Minibinder variants against a Gcp-like domain-containing protein

The target is a Gcp-like domain-containing protein from the Parcubacteria group.

Target sequence: MFLYLDTTSGNEINLFLYDQVGRQVDSRTQAIDRDESEKLLVMIKNFLPQAKNIQGIVVVKGPRGRFSAIRSGVVAANLLAFAWDVPVVGIESGENVKSALKHLGEIKNFGEAVLPIYEKGPNIGE

Starting binder sequence: MKEHLKFVAEEILSNPSIKRGVKLFVDSLDKEEKKELRKIFKKVVKENSELSEYGKKLAKAFKEVL

Folding the sequences together gives this model.
Amino acid sequence: MFLYLDTTSGNEINLFLYDQVGRQVDSRTQAIDRDESEKLLVMIKNFLPQAKNIQGIVVVKGPRGRFSAIRSGVVAANLLAFAWDVPVVGIESGENVKSALKHLGEIKNFGEAVLPIYEKGPNIGE
Amino acid sequence: MKEHLKFVAEEILSNPSIKRGVKLFVDSLDKEEKKELRKIFKKVVKENSELSEYGKKLAKAFKEVL
């Protein structure tokens, strides 16, 4: 299964599980108030007992969203990819998740990190 | 390599909320998972010791969450 993380929607964390053919098999949403960094890992832990066979991670890396929210999601995705020894890919806001899931199945070099991307204006995401 | 850990380490050192979140995650791992993570952290720190300032940052970050 593939884990999808989106912390960039403002007031909530969204988690999804996809199967090997790209069908969504589970989802969880939790409201947050600028406390996503502290809540995200507990939420994933509670979600993970149902999805212990994670083979890859997709994370929304920006550019839309609060700077701290983007960073929190990307940090969690990179840490989990490392801890589980699975590939991770980033998608931009509004990109098709199915193309990212296909890319995950084709990755042979697990050494690449996902890095956040930001809009260039200082009045965005903060 | 371990670009994942480089980014994570920089965030642990610069962001108290992220550091707390990572520590909670590490504390939630079972004994085998935690043991494997410690091995990998030690390897990454050793492999970056030639850049002593960077290697010190990695070691500090991992010590604060393990």
């Amino acid at each position: 299964m593939f884990l999808y993380l989106d912390t960039t929607s403002g007031n909530e964390i969204n988690l999804f599980l996809y199967d090997q053919v790209g069908r969504q098999v589970d989802s969880r949403t939790q409201a947050i108030d600028r406390d996503e960094s502290e809540k995200l890992l507990v939420m994933i832990k509670n979600f993970l007992p149902q999805a212990k066979n994670i083979q890859g991670i997709v994370v929304v890396k920006g550019p839309r969203g609060r700077f701290s929210a983007i960073r929190s999601g990307v940090v969690a995705a990179n840490l989990l990819a490392f801890a589980w020894d699975v590939p991770v890919v980033g998608i931009e806001s509004g990109e098709n998740v199915k193309s990212a899931l296909k890319h995950l199945g084709e990755i042979k070099n697990f050494g690449e990190a996902v890095l956040p991307i930001y809009e260039k204006g200082p009045n965005i995401g903060e | 390599m371990k670009e994942h850990l480089k980014f994570v380490a920089e965030e642990i050192l610069s962001n108290p909320s992220i550091k707390r979140g990572v520590k909670l995650f590490v504390d939630s791992l079972d004994k085998e998972e935690k043991k494997e993570l410690r091995k990998i952290f030690k390897k990454v720190v050793k492999e970056n010791s030639e850049l002593s300032e960077y290697g010190k940052k990695l070691a500090k970050a991992f010590k604060e969450v393990l």

All structures and binding changes described here are computed predictions, not laboratory observations.

What does L5→I/F41→L do to the starting binder? The modelled interaction stays about the same, so neither substitution is kept. In the binder's first helix, isoleucine touches target F82 just as leucine did. In the third helix, the smaller L41 loses the contact that phenylalanine made with that ring. Binder V22, F25 and L37 also lose contacts with target L79, L80 and A83, respectively.

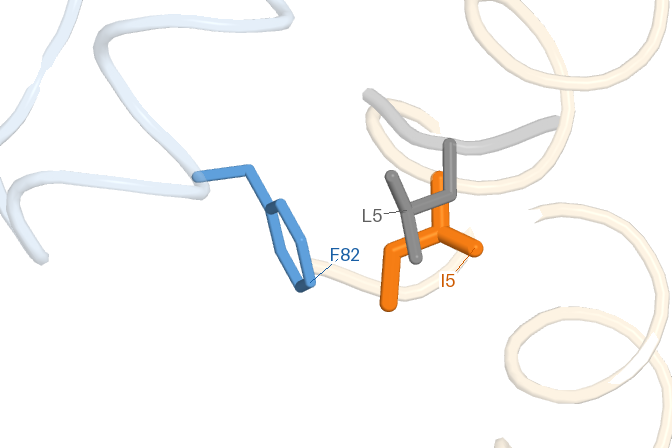
L5→I beside target F82, with the old side chain gray, the new one orange and target residues blue. Throughout, dashed lines are the polar contacts of just the one model drawn; a bond that most other predictions lack is treated as absent in the text.

How does H4→D affect the starting binder? It weakens the modelled interaction and is dropped. Histidine, in the first helix, lies against target N78, E112 and A113. The aspartate variant cannot be placed reliably, so its contacts are unknown, though a negative charge near target E112 may be unfavorable.

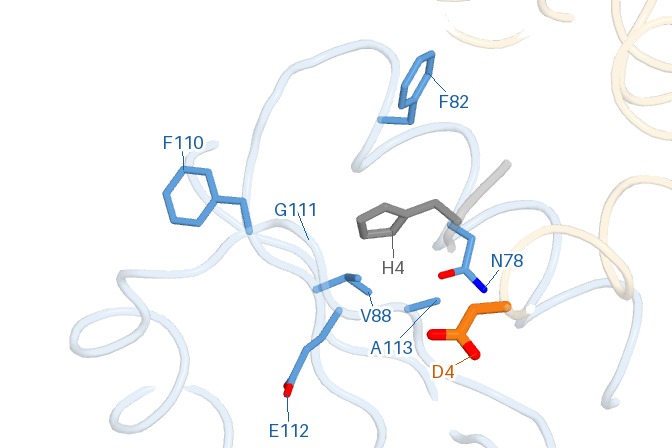
H4→D laid onto the earlier design's pose, near target N78, E112 and A113.

What happens with L5→I alone? The modelled interaction gets stronger, and this variant becomes the current lead. Both side chains touch target F82, so the contacts do not explain the gain; isoleucine's branching may simply fit better. The comparison with the double substitution suggests that F41→L cancelled the benefit there.

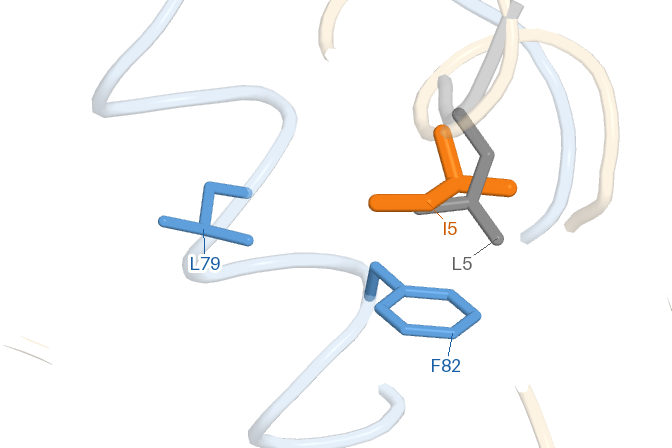
L5→I with target L79 and F82.

How does F7→M/S17→Y compare with the current lead? The modelled interaction is essentially unchanged, and the lead stays. Binder F7, in the first helix, spans a nonpolar patch of target V74, V75, L115 and P116, whereas methionine reaches only the valines. In the second helix, serine skims target S37 and E38, while tyrosine rests against E38. Binder V22 also gains target L41, so losses and gains may balance.

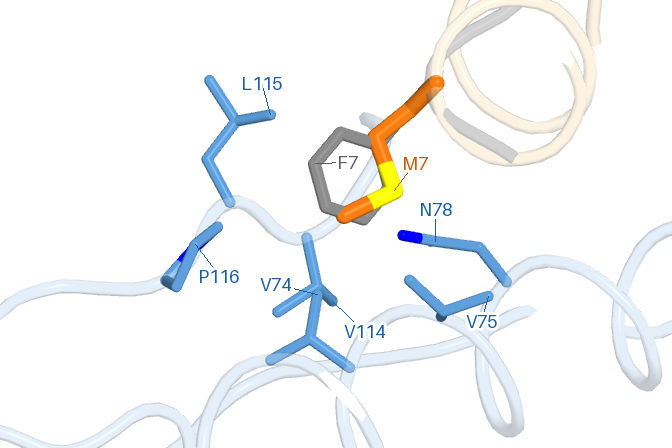
F7→M with target V74, V75, L115 and P116.

What follows from H4→Q/E11→N? A stronger modelled interaction makes this variant the current lead. Glutamine keeps histidine's contacts with target N78 and A113 and extends to G111 and E112. Further along the first helix, asparagine trades the salt bridge with target R71 for a hydrogen bond, still touching V75. Binder I18 and V22 gain contacts with target R71 and L41. Neutral amides seem to suit these polar surroundings, but neither substitution can be credited alone.

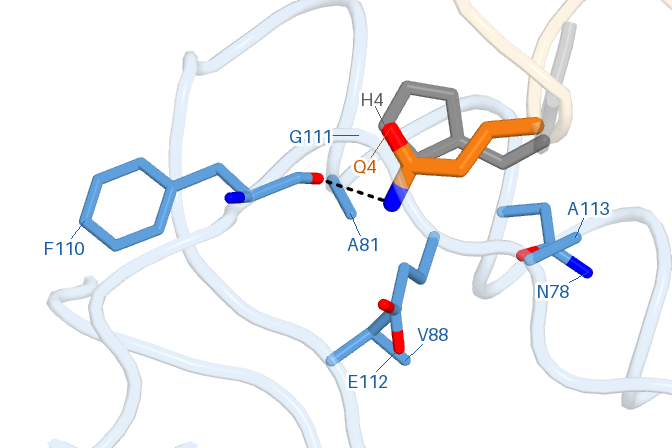
H4→Q among target N78, G111, E112 and A113.

What is the effect of L37→I? The modelled interaction hardly moves, so leucine remains. Either side chain at this third-helix position only grazes target A83, which probably leaves little for a change of shape to affect.

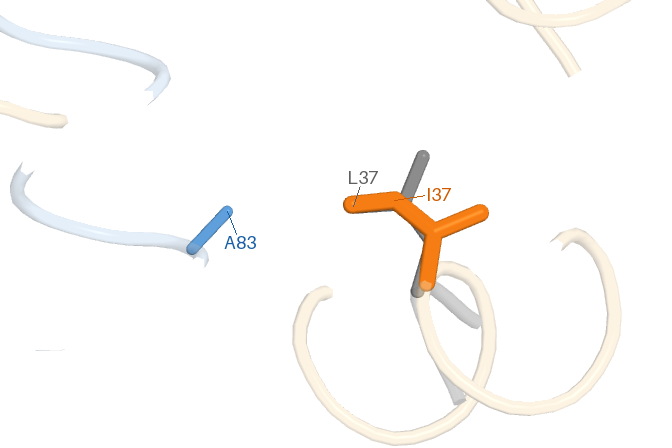
L37→I near target A83.

How does the binder respond to F25→W? Its modelled interaction strengthens, and the variant takes over as the current lead. Phenylalanine in the second helix touches target L41 and K45. Tryptophan retains both and also reaches L79 and L80, so its larger ring probably covers this leucine-rich surface more fully.

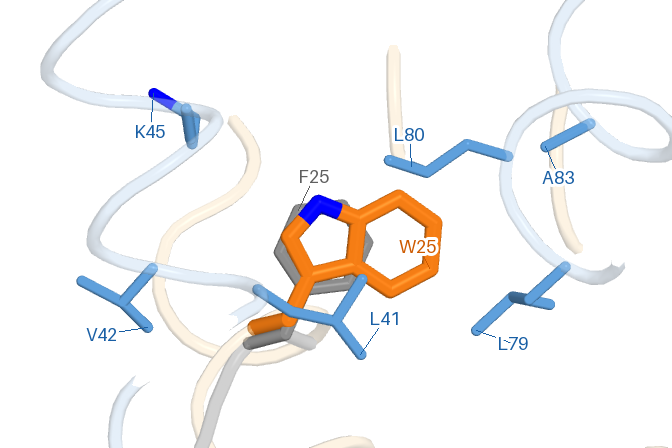
F25→W with target L41, K45, L79 and L80.

What does F7→Q/R20→K bring? There is no clear change in the modelled interaction, and the pair is not adopted. Glutamine gives up the target's V74, V75, L115 and P116 for a hydrogen bond to N78. In the binder's second helix, lysine keeps arginine's contact with target E38 and forms a salt bridge there. The polar gains may compensate for the lost nonpolar contact.

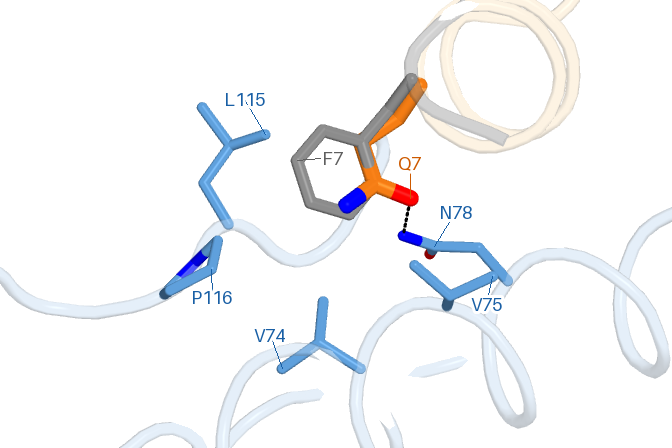
F7→Q with target V74, V75, N78, L115 and P116.

What comes of N11→E/G21→N? The modelled interaction gets weaker, leaving the current lead in place. Glutamate restores the salt bridge with target R71 and still touches V75. In the second helix, G21 just brushes target S37, E38 and L41, while asparagine presses against E38 and L41 and hydrogen-bonds to the L41 backbone. However, binder Q4 loses contact with target G111, and V22 with target L41. The added side chain may shift the binder, though either substitution could be responsible.

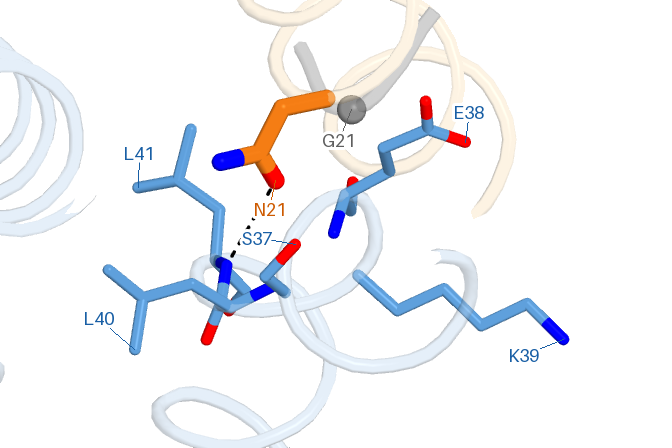
G21→N beside target S37, E38 and L41.

How does K2→N/S17→A fare? The modelled interaction grows stronger, and both substitutions enter the current lead. At the binder's N-terminus, lysine has only marginal contact with target G111, whereas asparagine settles against F82. Alanine, like serine, stays at the fringe of target S37 and E38. Binder Q4 loses a hydrogen bond to the target F110 backbone. The F82 contact may help, but the two effects cannot be separated.

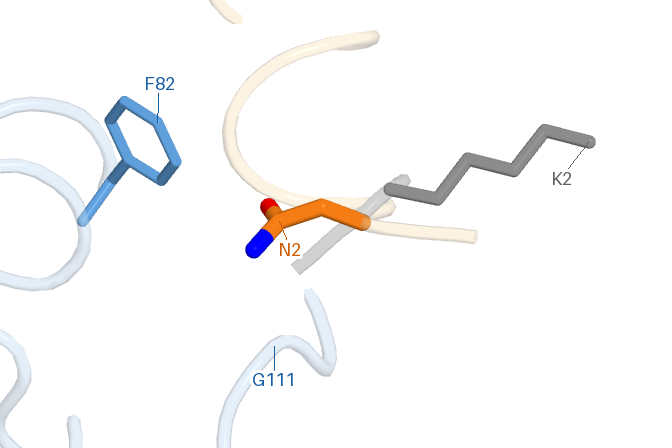
K2→N with target F82 and G111.

What happens with I40→V/V44→A? The modelled interaction holds about steady, and the lead is retained. Both third-helix positions still touch target F82 with shorter side chains, suggesting that their exact bulk matters little.

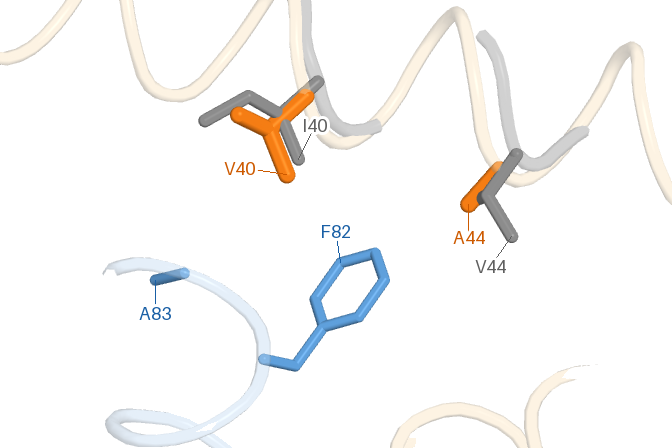
I40→V/V44→A next to target F82 and A83.

How does V8→T/F41→W change things? The modelled interaction becomes much weaker, and the variant is discarded. Valine in the first helix sits against target V75, N78 and L79; the more polar threonine touches N78 and F82 instead. Tryptophan at binder position 41 leaves target F82 for L79 and A83. The N-terminus rearranges too: M1 and Q4 find new contacts, but N2 loses target F82, and E3 and Q4 lose their backbone hydrogen bonds with target G111. Either a hydroxyl on a nonpolar surface or an oversized ring could cause this disruption.

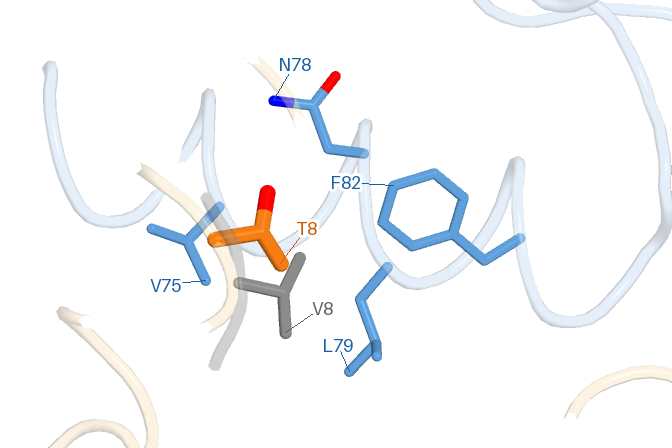
V8→T with target V75, N78, L79 and F82.

What results from V22→Y/E33→M? The modelled interaction weakens sharply, so the current lead stands. Valine in the second helix touches target L41 and L79. Tyrosine keeps these, adds V75 and hydrogen-bonds to its backbone. In the third helix, E33 lightly touches target K45 and K52, while methionine makes no lasting contact. The contacts alone do not explain so large a drop; crowding by tyrosine and lost attraction to the lysines are both possible.

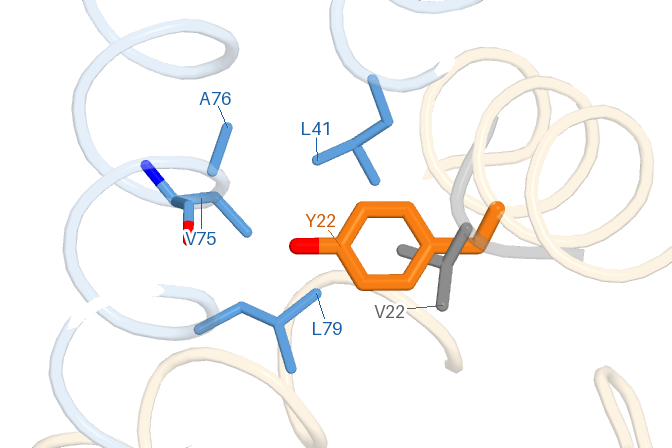
V22→Y among target L41, V75, A76 and L79.

What does Q4→R/V8→W do? It leaves the modelled interaction far weaker and is not carried forward. Arginine keeps target N78 and A113, reaches A81, V88 and F110, and hydrogen-bonds to the V86 and F110 backbones. But it loses G111 and E112, and the backbone bonds from binder positions 3 and 4 to G111 disappear. Tryptophan keeps target L79, exchanging V75 and N78 for F82, while binder I18 loses target R71. Together, the larger side chains may displace the first helix.

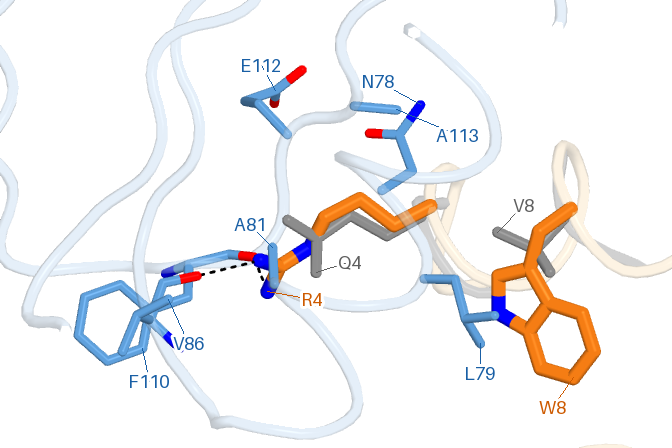
Q4→R/V8→W with target N78, L79, A81, V86 and F110.

How does F7→L/N15→D compare? The modelled interaction is much as before, so neither is kept. Leucine leaves the nonpolar patch covered by F7 and touches only target N78. In the loop after the first helix, aspartate turns a glancing contact with target R71 into a salt bridge. That may offset the losses, which include binder V8's contact with target V75 and N11's hydrogen bond to R71.

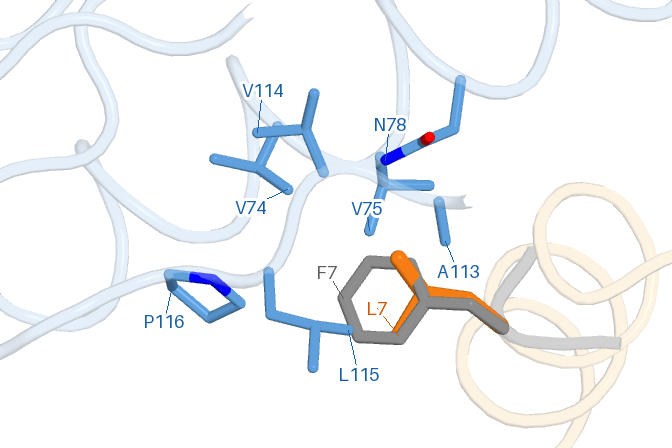
F7→L with target V74, V75, N78, L115 and P116.

What is the effect of N2→I? A weaker modelled interaction results, and asparagine stays. It lies against target F82, whereas isoleucine finds no stable contact. Greater hydrophobicity apparently does not help if the side chain fails to settle on the target.

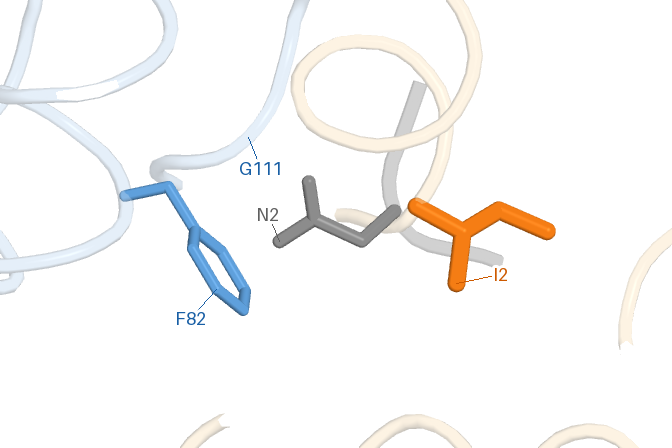
N2→I near target F82 and G111.

How does the current lead respond to N11→E/G21→W? The modelled interaction gets far weaker, and the variant is set aside. Glutamate replaces the hydrogen bond to target R71 with a salt bridge. Where glycine made only faint contact, tryptophan meets target S37, L41, A76 and L79. Binder W25 gains target A83 but loses K45, while I18 and V22 lose target R71 and L41. The earlier N11→E/G21→N variant fell less, suggesting that bulk at position 21 pushes the second helix out of place.

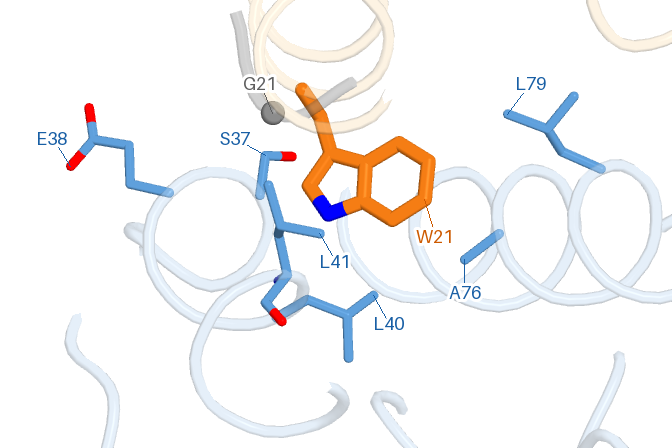
G21→W among target S37, L41, A76 and L79.

What comes of S28→L/I40→K? The modelled interaction gets stronger, making this the current lead. In the second helix, leucine keeps serine's contact with target K45 and adds nonpolar V42. Lysine in the third helix still touches target F82, adds A83 and forms a salt bridge with D85. Binder E33 gains a salt bridge to target K45 as W25 loses that residue. Both substitutions plausibly help by widening the interface, though neither is tested alone.

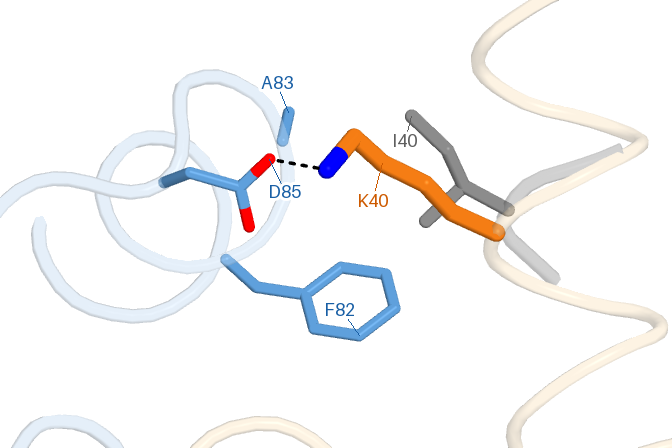
I40→K with target F82, A83 and D85.

This variant is the best overall, with a confidently modelled interface and a much stronger predicted interaction than the starting binder. It carries K2→N/H4→Q/L5→I/E11→N/S17→A/F25→W/S28→L/I40→K.

Final binder sequence: MNEQIKFVAENILSNPAIKRGVKLWVDLLDKEEKKELRKKFKKVVKENSELSEYGKKLAKAFKEVL

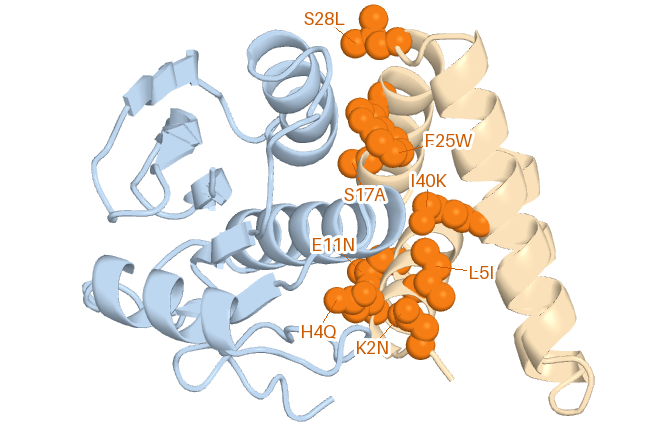
The whole final complex, with the target pale blue, the binder pale orange and side chains that differ from the start as orange spheres.

The predictions favor a binder that covers the target's nonpolar surface with well-fitted side chains. Binder I5, F41 and V44 gather around target F82, compact valines at 8 and 22 meet L79, and tryptophan at 25 spans L41, L79 and L80. Binder I18 rests on target R71 and V75, and L28 on V42. F7 covers the patch from target V74 to P116, although paired variants tolerate its replacement.

Around the edges, the predictions favor polar residues: binder N2 and Q4 near target G111, with the backbone bonds from positions 3 and 4 intact, N11 at target R71, and charged E33 and K40 opposite target K45 and D85.

They argue against isoleucine at binder position 2, aspartate at 4 and probably leucine at 41. Less certainly, because the substitutions come in pairs, they disfavor replacing G21 or V8 and enlarging Q4, V22 or F41. New contacts appear to be worth little when they unseat the neighboring ones.